# Side-chain replacements in a minibinder against a glutathione transferase

The target was a glutathione transferase from Adineta steineri.

Target sequence: MTTYRFHYFNIRDRAEVVRLIFAAADQQFDDIRYGRTQWTPHKVEMPLGQIPVLEYDRMKLPQSLAIARFLPKQFQLAADDNLEQAKVDTVADTIAELIVKYGSVHKKQVETKSQAVIQKFLVEELPQHLADLETLGEIYSDGGYFFVGNHIT

Starting binder, 70 residues: MKFFTKEDLKVIKKLQELYKGGEPPTKEQLEKVIKEFDKVIEKSPKYSIERVLLEMLRDGTKQQVKNIEN

Co-folded model of the target and the binder:
Amino acid sequence: MTTYRFHYFNIRDRAEVVRLIFAAADQQFDDIRYGRTQWTPHKVEMPLGQIPVLEYDRMKLPQSLAIARFLPKQFQLAADDNLEQAKVDTVADTIAELIVKYGSVHKKQVETKSQAVIQKFLVEELPQHLADLETLGEIYSDGGYFFVGNHIT
Amino acid sequence: MKFFTKEDLKVIKKLQELYKGGEPPTKEQLEKVIKEFDKVIEKSPKYSIERVLLEMLRDGTKQQVKNIEN
Repeated sequence: MTTYRFHYFNIRDRAEVVRLIFAAADQQFDDIRYGRTQWTPHKVEMPLGQIPVLEYDRMKLPQSLAIARFLPKQFQLAADDNLEQAKVDTVADTIAELIVKYGSVHKKQVETKSQAVIQKFLVEELPQHLADLETLGEIYSDGGYFFVGNHIT
Repeated sequence: MKFFTKEDLKVIKKLQELYKGGEPPTKEQLEKVIKEFDKVIEKSPKYSIERVLLEMLRDGTKQQVKNIEN
């Protein structure tokens, strides 16, 4: 019986890709979310004094990018060879980038009190981002994406 | 590989149309679109790219409602 605990703040940013990987694998995990004041006492328990951290049995693995590479391989969602794994990583990174971009758009709209950034993102930029994801799907259709071989992507 | 159904694309288009006019969307317009996102999200596969993206867009719309209320 293998236990997974994922430690992070209660925010939506690039670490959401990790939570997506757990969901895609239908894998149970302890989703440990910290507030700022709640986090400080736990800082010394983490290898780099930072989160995110994945606990895998008795090991603590820091760094969101390392975790996002490890879990698909652990759950047999990753491709068998290097090129197929790169295709999976391309899709995952494209999604993460889009999520981060949209978060920054909302932050900038609040700072400037202007609809222009939201309008530009939704009307001018989003169609291309969606088209890029469809292009990746068409190019990689034979290989799968999170889900190479018998996996869904 | 197609992520979005026609229904998904229709809701995304409705969101985009709210921002094409010269006026900011009203709270009521945003809340209507949120409910439409909820419906297409409920029908989407639980572990899918399209669900993540639809949730991202809905949550952003919810943030806009909160920004109006502040």

All structures and binding outcomes here were predicted by computer, and none was measured.

1. Once Met56Asn and Asp59Lys were made, predicted binding stayed about level with the reference (the best design so far, here the starting binder). In binder helix 3, Met56 had lain against the target's Leu98, Ile99 and Tyr102, of which the shorter, polar Asn reached only Ile99. Lys59 still touched target Arg12 but could not form Asp's salt bridge. New packing by the binder's Phe3 and Phe4 may have offset these losses. Neither replacement was kept.

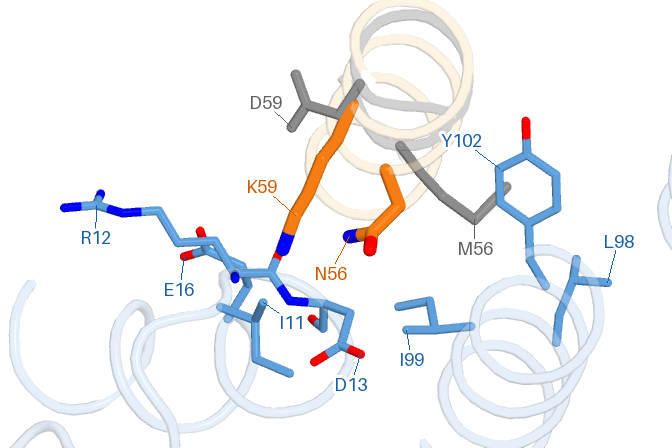
Met56Asn and Asp59Lys by target Arg12, Leu98, Ile99 and Tyr102, with old side chains gray, new ones orange and target residues blue. Only one of the repeated predictions is pictured each time, with dashes for its possible hydrogen bonds; the text goes by what most predictions agree on, which may be fewer bonds.

2. For the Leu15Phe and Gln16Glu variant, the predicted strength of binding shrank. Both positions lay in helix 1, where Phe15 packed against target Leu122 as Leu had. Gln16 had hydrogen bonded to the backbone of that residue, whereas Glu only grazed the area. A carboxylate cannot donate a hydrogen bond as an amide does, which may explain the decline, although the larger Phe could have contributed. The reference stood.

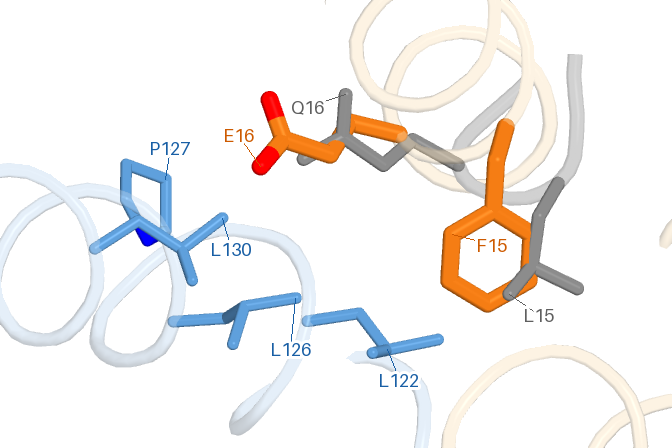
Leu15Phe and Gln16Glu near target Leu122, Leu126, Pro127 and Leu130.

3. Gln63Arg with Gln64Arg: essentially no change in predicted binding. Late in helix 3, Arg63 rested on target His106 as Gln had. Arg64 gave up hydrogen bonds to the target's His106 and Gln109 and simply leaned on Gln109, while binder Tyr19 picked up target Gln115. Long polar side chains seemed acceptable here in this pose, but they offered no advantage and were not adopted.

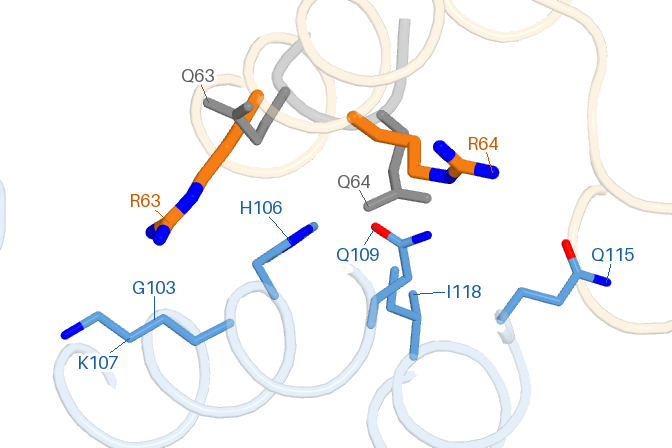
Gln63Arg and Gln64Arg beside target His106, Gln109 and Ile118.

4. After Lys39Glu and Leu57Val, the predicted affinity for the target was higher. Position 39, in helix 2, had no lasting target contact either way. Leu57 in helix 3 had packed against target Tyr102 and Leu126, while the smaller Val only brushed Tyr102 and Leu122. The binder shifted, and Asp59 lost its salt bridge to target Arg12. In the N-terminal loop, however, Phe3 gained target Val148 and a backbone hydrogen bond to Glu134, and Phe4 reached target Leu133. Less bulk at 57 may have allowed a better seating, though the two replacements were never separated. This variant became the reference.

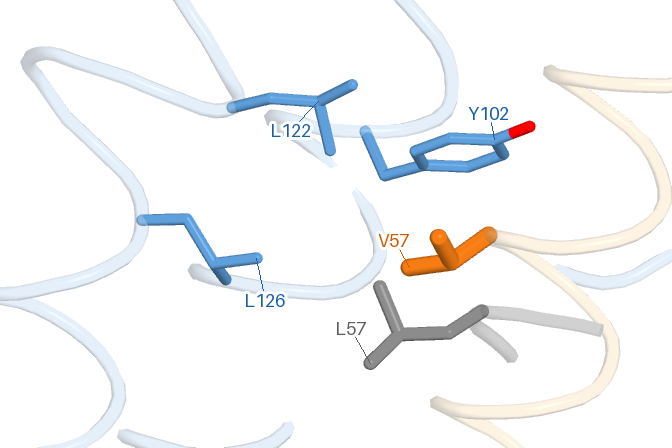
Leu57Val with target Tyr102, Leu122 and Leu126.

5. Binding-wise, the Met56Ile and Gln63Ser variant was predicted to be severely impaired. Ile56 retained Met's packing on target Arg12, Ile99 and Tyr102, but the backbone hydrogen bond to Tyr102 disappeared. Gln63 had by now spread across the target's His106, Gln109 and Val110, and Ser hardly reached even His106. Either the lost reach at 63 or a stiff, beta-branched residue at 56 could have been responsible. Both were discarded.

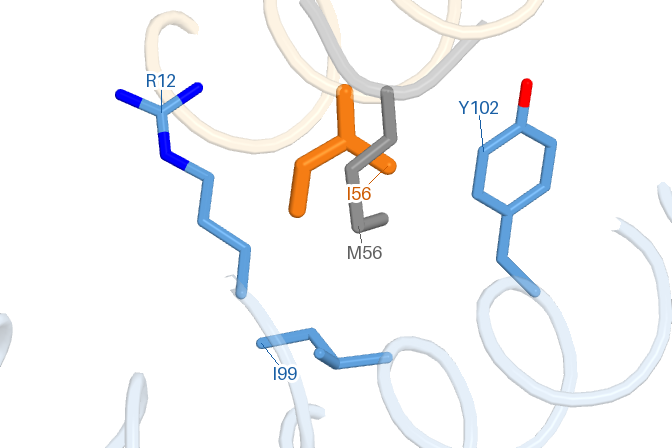
Met56Ile against target Arg12, Ile99 and Tyr102.

6. With Glu50Asn and Glu69Asp in place, the modelled interaction was preserved at roughly the reference level. Glu50 in helix 3 had hydrogen bonded to target His151, and Asn bonded to neighboring Asn150 instead. Position 69, near the binder's C-terminus, stayed clear of the target. Trading one polar contact for another apparently mattered little, and the reference was unchanged.

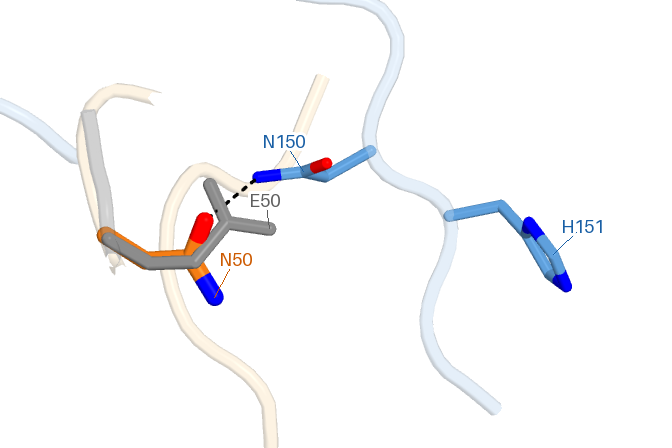
Glu50Asn next to target Asn150 and His151.

7. For the Val52Ala and Glu55Arg variant, computed binding strength fell sharply. Val52 in helix 3 had touched the target only lightly, as did Ala. Glu55, however, had formed a salt bridge with target Arg12, and Arg55 lost it and merely skimmed target Glu16. The pose moved, and the binder's Phe3 and Phe4 gave up some packing. Putting a positive charge by Arg12 was a plausible cause, though the trimming at 52 was not tested alone. The pair was dropped.

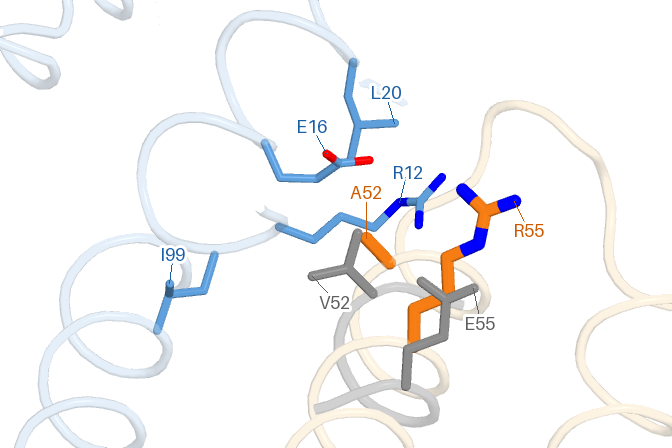
Val52Ala and Glu55Arg near target Arg12, Glu16, Leu20 and Ile99.

8. Gln64Glu with Asn67Asp: a much worse predicted binder. Glu64 still hydrogen bonded to target Gln109 and added a bond to Gln115, but lacked Gln's packing on Gln115 and Ile118. Asn67 had bonded to the backbone of target Gln109 and rested on Lys113. Asp lost that bond and scarcely met the lysine, despite their opposite charges. The end of helix 3 seemed better served by amides, which can donate hydrogen bonds, so Gln64 and Asn67 stayed.

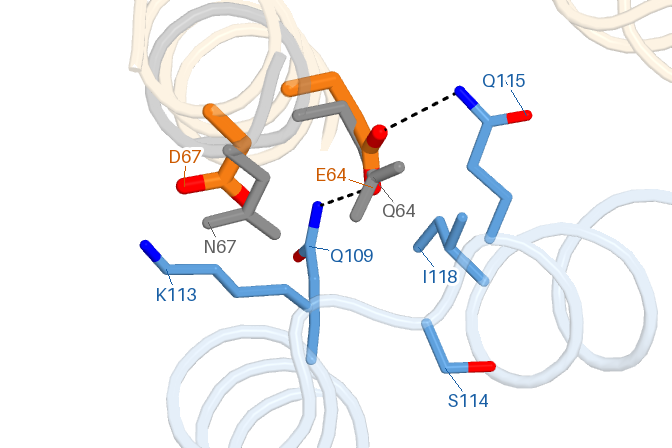
Gln64Glu and Asn67Asp among target Gln109, Lys113, Gln115 and Ile118.

9. After Lys20Ile and Gln64Asn, the expected affinity was far lower. Ile20 in helix 1 lay on target Val123 just as Lys had. Asn64, one methylene shorter than Gln, kept the hydrogen bond to target Gln109 and the contact with Gln115 but no longer reached Ile118. Binder Phe4 also came off target Leu133. These modest changes did not really explain so large a drop, and the variant was set aside.

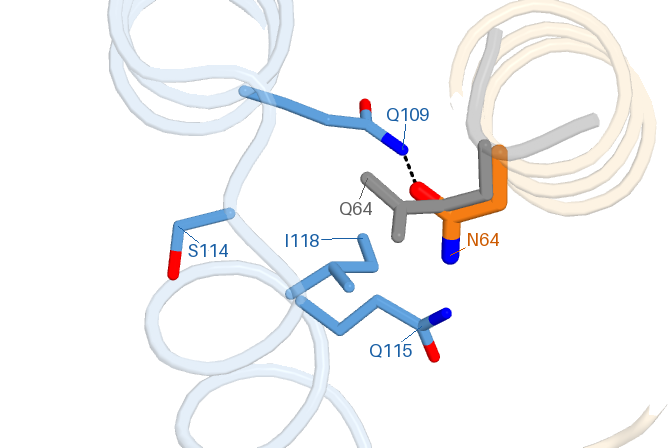
Gln64Asn with target Gln109, Gln115 and Ile118.

10. In binding terms, the Glu55Gln and Val57Ile variant was predicted to be badly impaired. Neutral Gln55 lost the salt bridge to target Arg12, while the larger Ile57 reached target Leu126, as Leu once had. The binder shifted and shed the very Phe3 and Phe4 contacts gained in variant 4. That fitted the idea that bulk at 57 changes the seating, but the missing charge at 55 could equally have mattered. Glu55 and Val57 were retained.

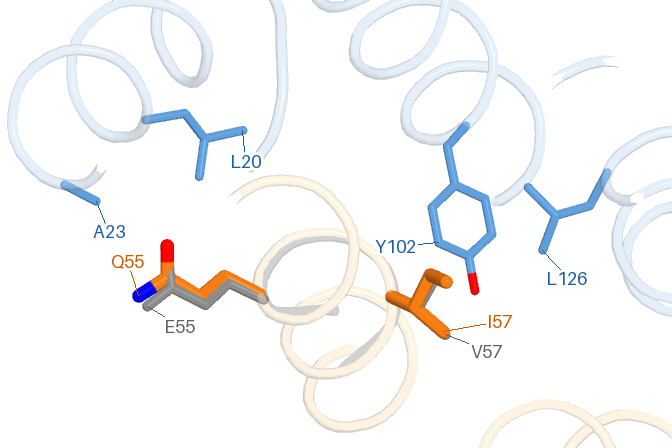
Glu55Gln and Val57Ile near target Leu20, Tyr102 and Leu126, with the old binder overlaid on the new pose.

11. Once Lys2His and Met56Asp were made, the predicted interaction was undermined. Lys2, in the N-terminal loop, had only grazed target Glu134, and His made no stable contact. Asp56 formed a salt bridge with target Arg12 but abandoned Ile99 and Tyr102. The pose shifted, pulling binder Phe3 off target Leu133 and Val148. The new ion pair probably did not make up for placing a charge beside a nonpolar patch. The reference stood.

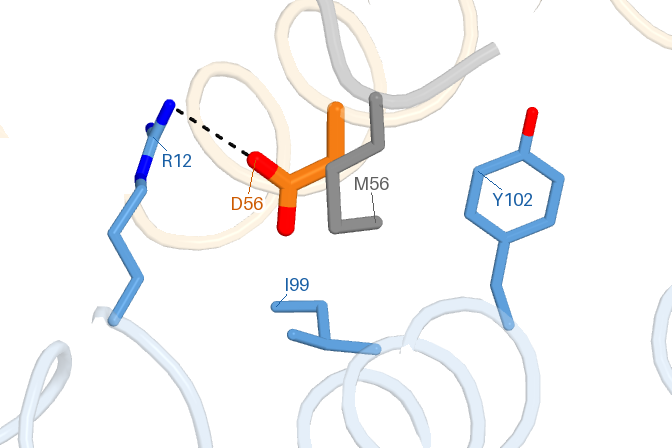
Met56Asp beside target Arg12, Ile99 and Tyr102.

12. For the Phe3Ile and Gln16Met variant, the modelled strength of binding shrank greatly. Phe3 had spanned the target's Val91, Leu133 and Val148, whereas Ile covered only Leu133, though its backbone still bonded to Glu134. Met16 touched target Pro127 but could not replace Gln's hydrogen bond to the Leu122 backbone. Losing the broad ring and losing the amide may both have hurt, and neither replacement went forward.

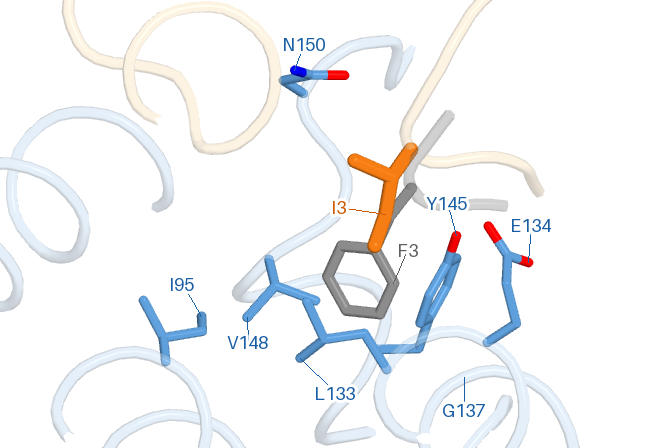
Phe3Ile with target Leu133, Glu134 and Val148.

13. Phe3Lys with Asn67Tyr: a far weaker binder by prediction. Lys3 exchanged the ring's hydrophobic packing for a salt bridge to target Glu138, and binder Phe4 lost target Leu133. Tyr67 made only glancing contact with target Gln109 and Lys113, without Asn's hydrogen bond. A surface salt bridge is often a poor substitute for buried nonpolar area, which may have applied here alongside the loss at 67. Both were dropped.

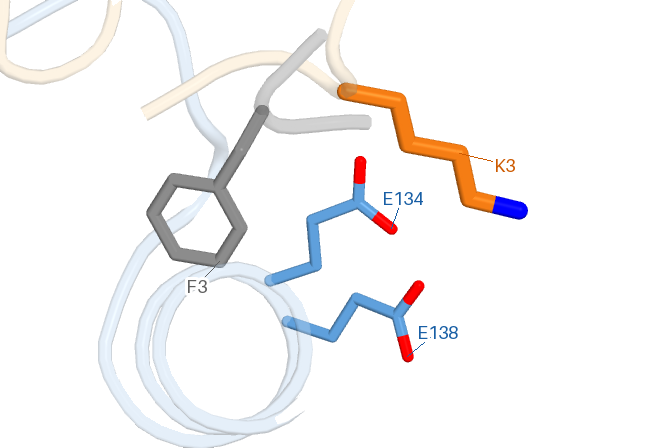
Phe3Lys near target Glu134 and Glu138, with the old binder superimposed on the new pose.

14. After Pro45Glu and Met56Tyr, the computed affinity was much lower. Pro45, in the loop before helix 3, had made no persistent target contact, while Met56 had sat against target Arg12, Ile99 and Tyr102. The variant could not be placed reliably on the target, so its contacts were unreadable. Tyr may have been too bulky, or removing the proline may have loosened the loop. The reference was kept.

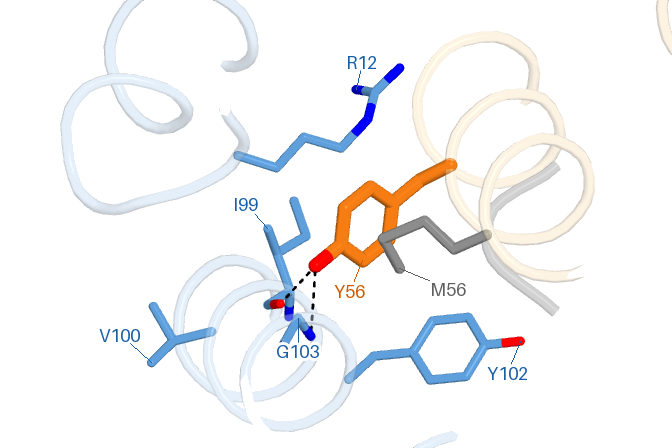
Met56Tyr with target Arg12, Ile99, Tyr102 and Gly103.

15. Binding-wise, the Val33Met and Glu50Asn variant was predicted to be improved. Position 33 in helix 2 had no regular target contact before or after, and Asn50 lost Glu's hydrogen bond to target His151. Elsewhere, binder Tyr47 gained packing on target Arg19 and a hydrogen bond to Asp31, and Val57 settled on target Leu122, although a few other contacts lapsed. Since Glu50Asn had brought no gain in variant 6, Met33 may have helped indirectly through the binder's own packing, but it was never tried alone. Both replacements entered the new reference.

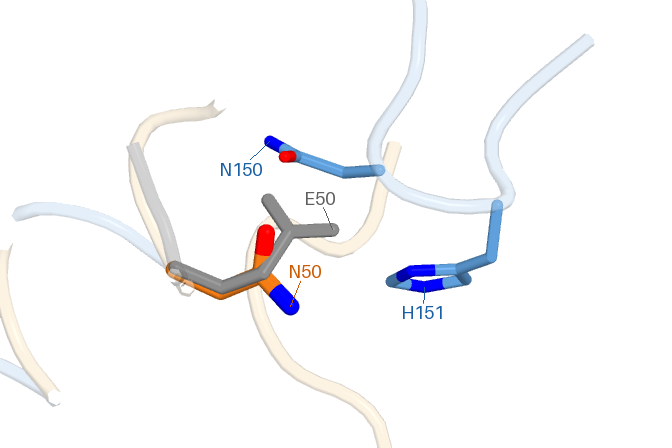
Glu50Asn by target Asn150 and His151.

16. With Phe3Tyr and Met56Phe, the expected interaction with the target was weakened. Tyr3 left target Val91, stayed on Leu133, and added Glu134 and Gly137. Phe56 kept Met's contacts with target Ile99 and Tyr102, including the backbone hydrogen bond, and also touched Arg12. The contacts looked no poorer and so did not account for the decline. Neither replacement was adopted.

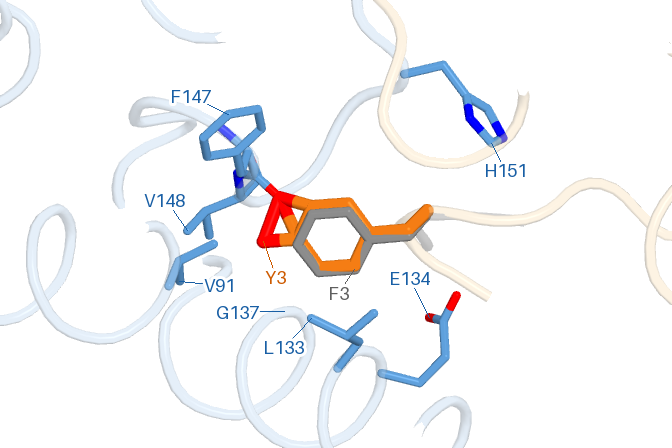
Phe3Tyr among target Val91, Leu133, Glu134 and Gly137.

17. For the Pro24Gln and Gln63Arg variant, predicted binding strength dropped steeply. Gln24, in the loop after helix 1, packed on target Gln115, which Pro had only brushed. Arg63 lost Gln's hold on target Gln109 and Val110 and hardly touched His106, and binder Gly60 lost its backbone hydrogen bond to Gln109. Arg63 had been tolerated in variant 3, so either the newer pose depended more on Gln63 or the loop needed its proline. The reference stood.

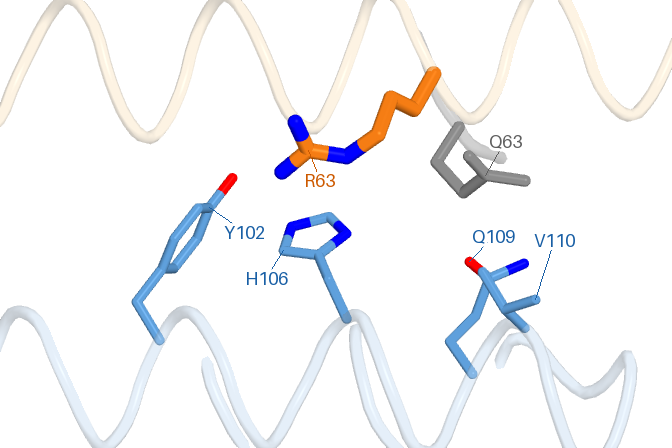
Gln63Arg beside target His106, Gln109 and Val110.

18. Lys2Gly with Phe3Tyr: no real change in predicted binding. Gly2, like Lys, touched the target only faintly. Tyr3 again left target Val91 but kept Leu133, adding Tyr145, Phe146 and Val148 and hydrogen bonding to Glu134 and the Phe146 backbone. A second aromatic residue thus seemed workable at 3. That cast suspicion on Phe56 in variant 16, unless the flexible Gly2 had helped Tyr fit. The pair was not carried forward.

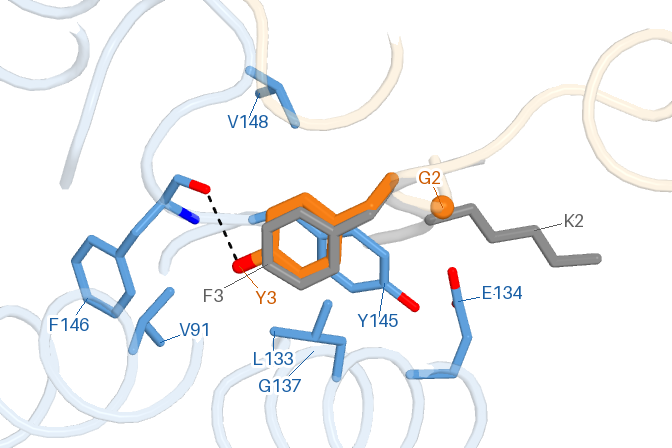
Lys2Gly and Phe3Tyr near target Leu133, Glu134, Tyr145, Phe146 and Val148.

19. After Leu53Met and Met56Phe, the modelled affinity was far lower. Met53 in helix 3 packed on target Leu98, which Leu had only skimmed. Phe56 touched target Arg12, Ile99 and Tyr102 but lost the backbone hydrogen bond to Tyr102. Binder Asn67 also lost its bond to target Gln109, and Phe3 left target Val91. Extra bulk mid-helix may have disturbed contacts at both ends of the interface. The variant was discarded.

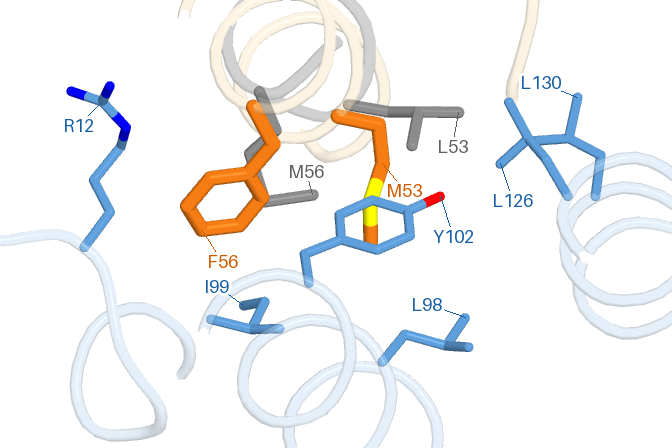
Leu53Met and Met56Phe against target Arg12, Leu98, Ile99 and Tyr102.

The best design overall was variant 15, carrying Val33Met, Lys39Glu, Glu50Asn and Leu57Val. It was predicted to bind far better than the starting binder, with a confidently modelled interface.

Final sequence: MKFFTKEDLKVIKKLQELYKGGEPPTKEQLEKMIKEFDEVIEKSPKYSINRVLLEMVRDGTKQQVKNIEN

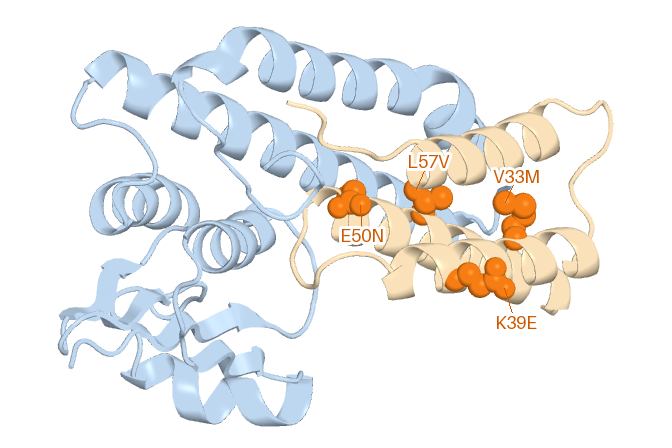
The final complex, with the target pale blue, the binder pale orange and side chains that differ from the start shown as orange spheres.

Because the replacements came in pairs, the preferences at single positions remained inferences. The predictions favored an aromatic residue at binder position 3, working with Phe4 to cover the target's Val91, Leu130 and Leu133. In helix 1, they favored the Gln16 amide bonded to the target's Leu122 backbone. Binder Tyr19, on target Gln115, Ile118, Gln119 and Leu122, and binder Tyr47, on target Arg19, Ala23 and Asp31, also carried the interface but were never varied.

Along helix 3, the predictions favored an acid at 55 facing target Arg12, a flexible Met at 56 on target Ile99 and Tyr102, and a small Val at 57. The amides of binder Gln63, Gln64 and Asn67 suited the target surface from His106 to Gln115. Variants predicted to bind worse included those with a nonaromatic residue at 3, no acid at 55, an aromatic, branched or acidic residue at 56, or acids or shorter side chains among those amides. Extra contacts alone were a poor guide, since both predicted gains came with less direct contact at the replaced positions and new contacts elsewhere.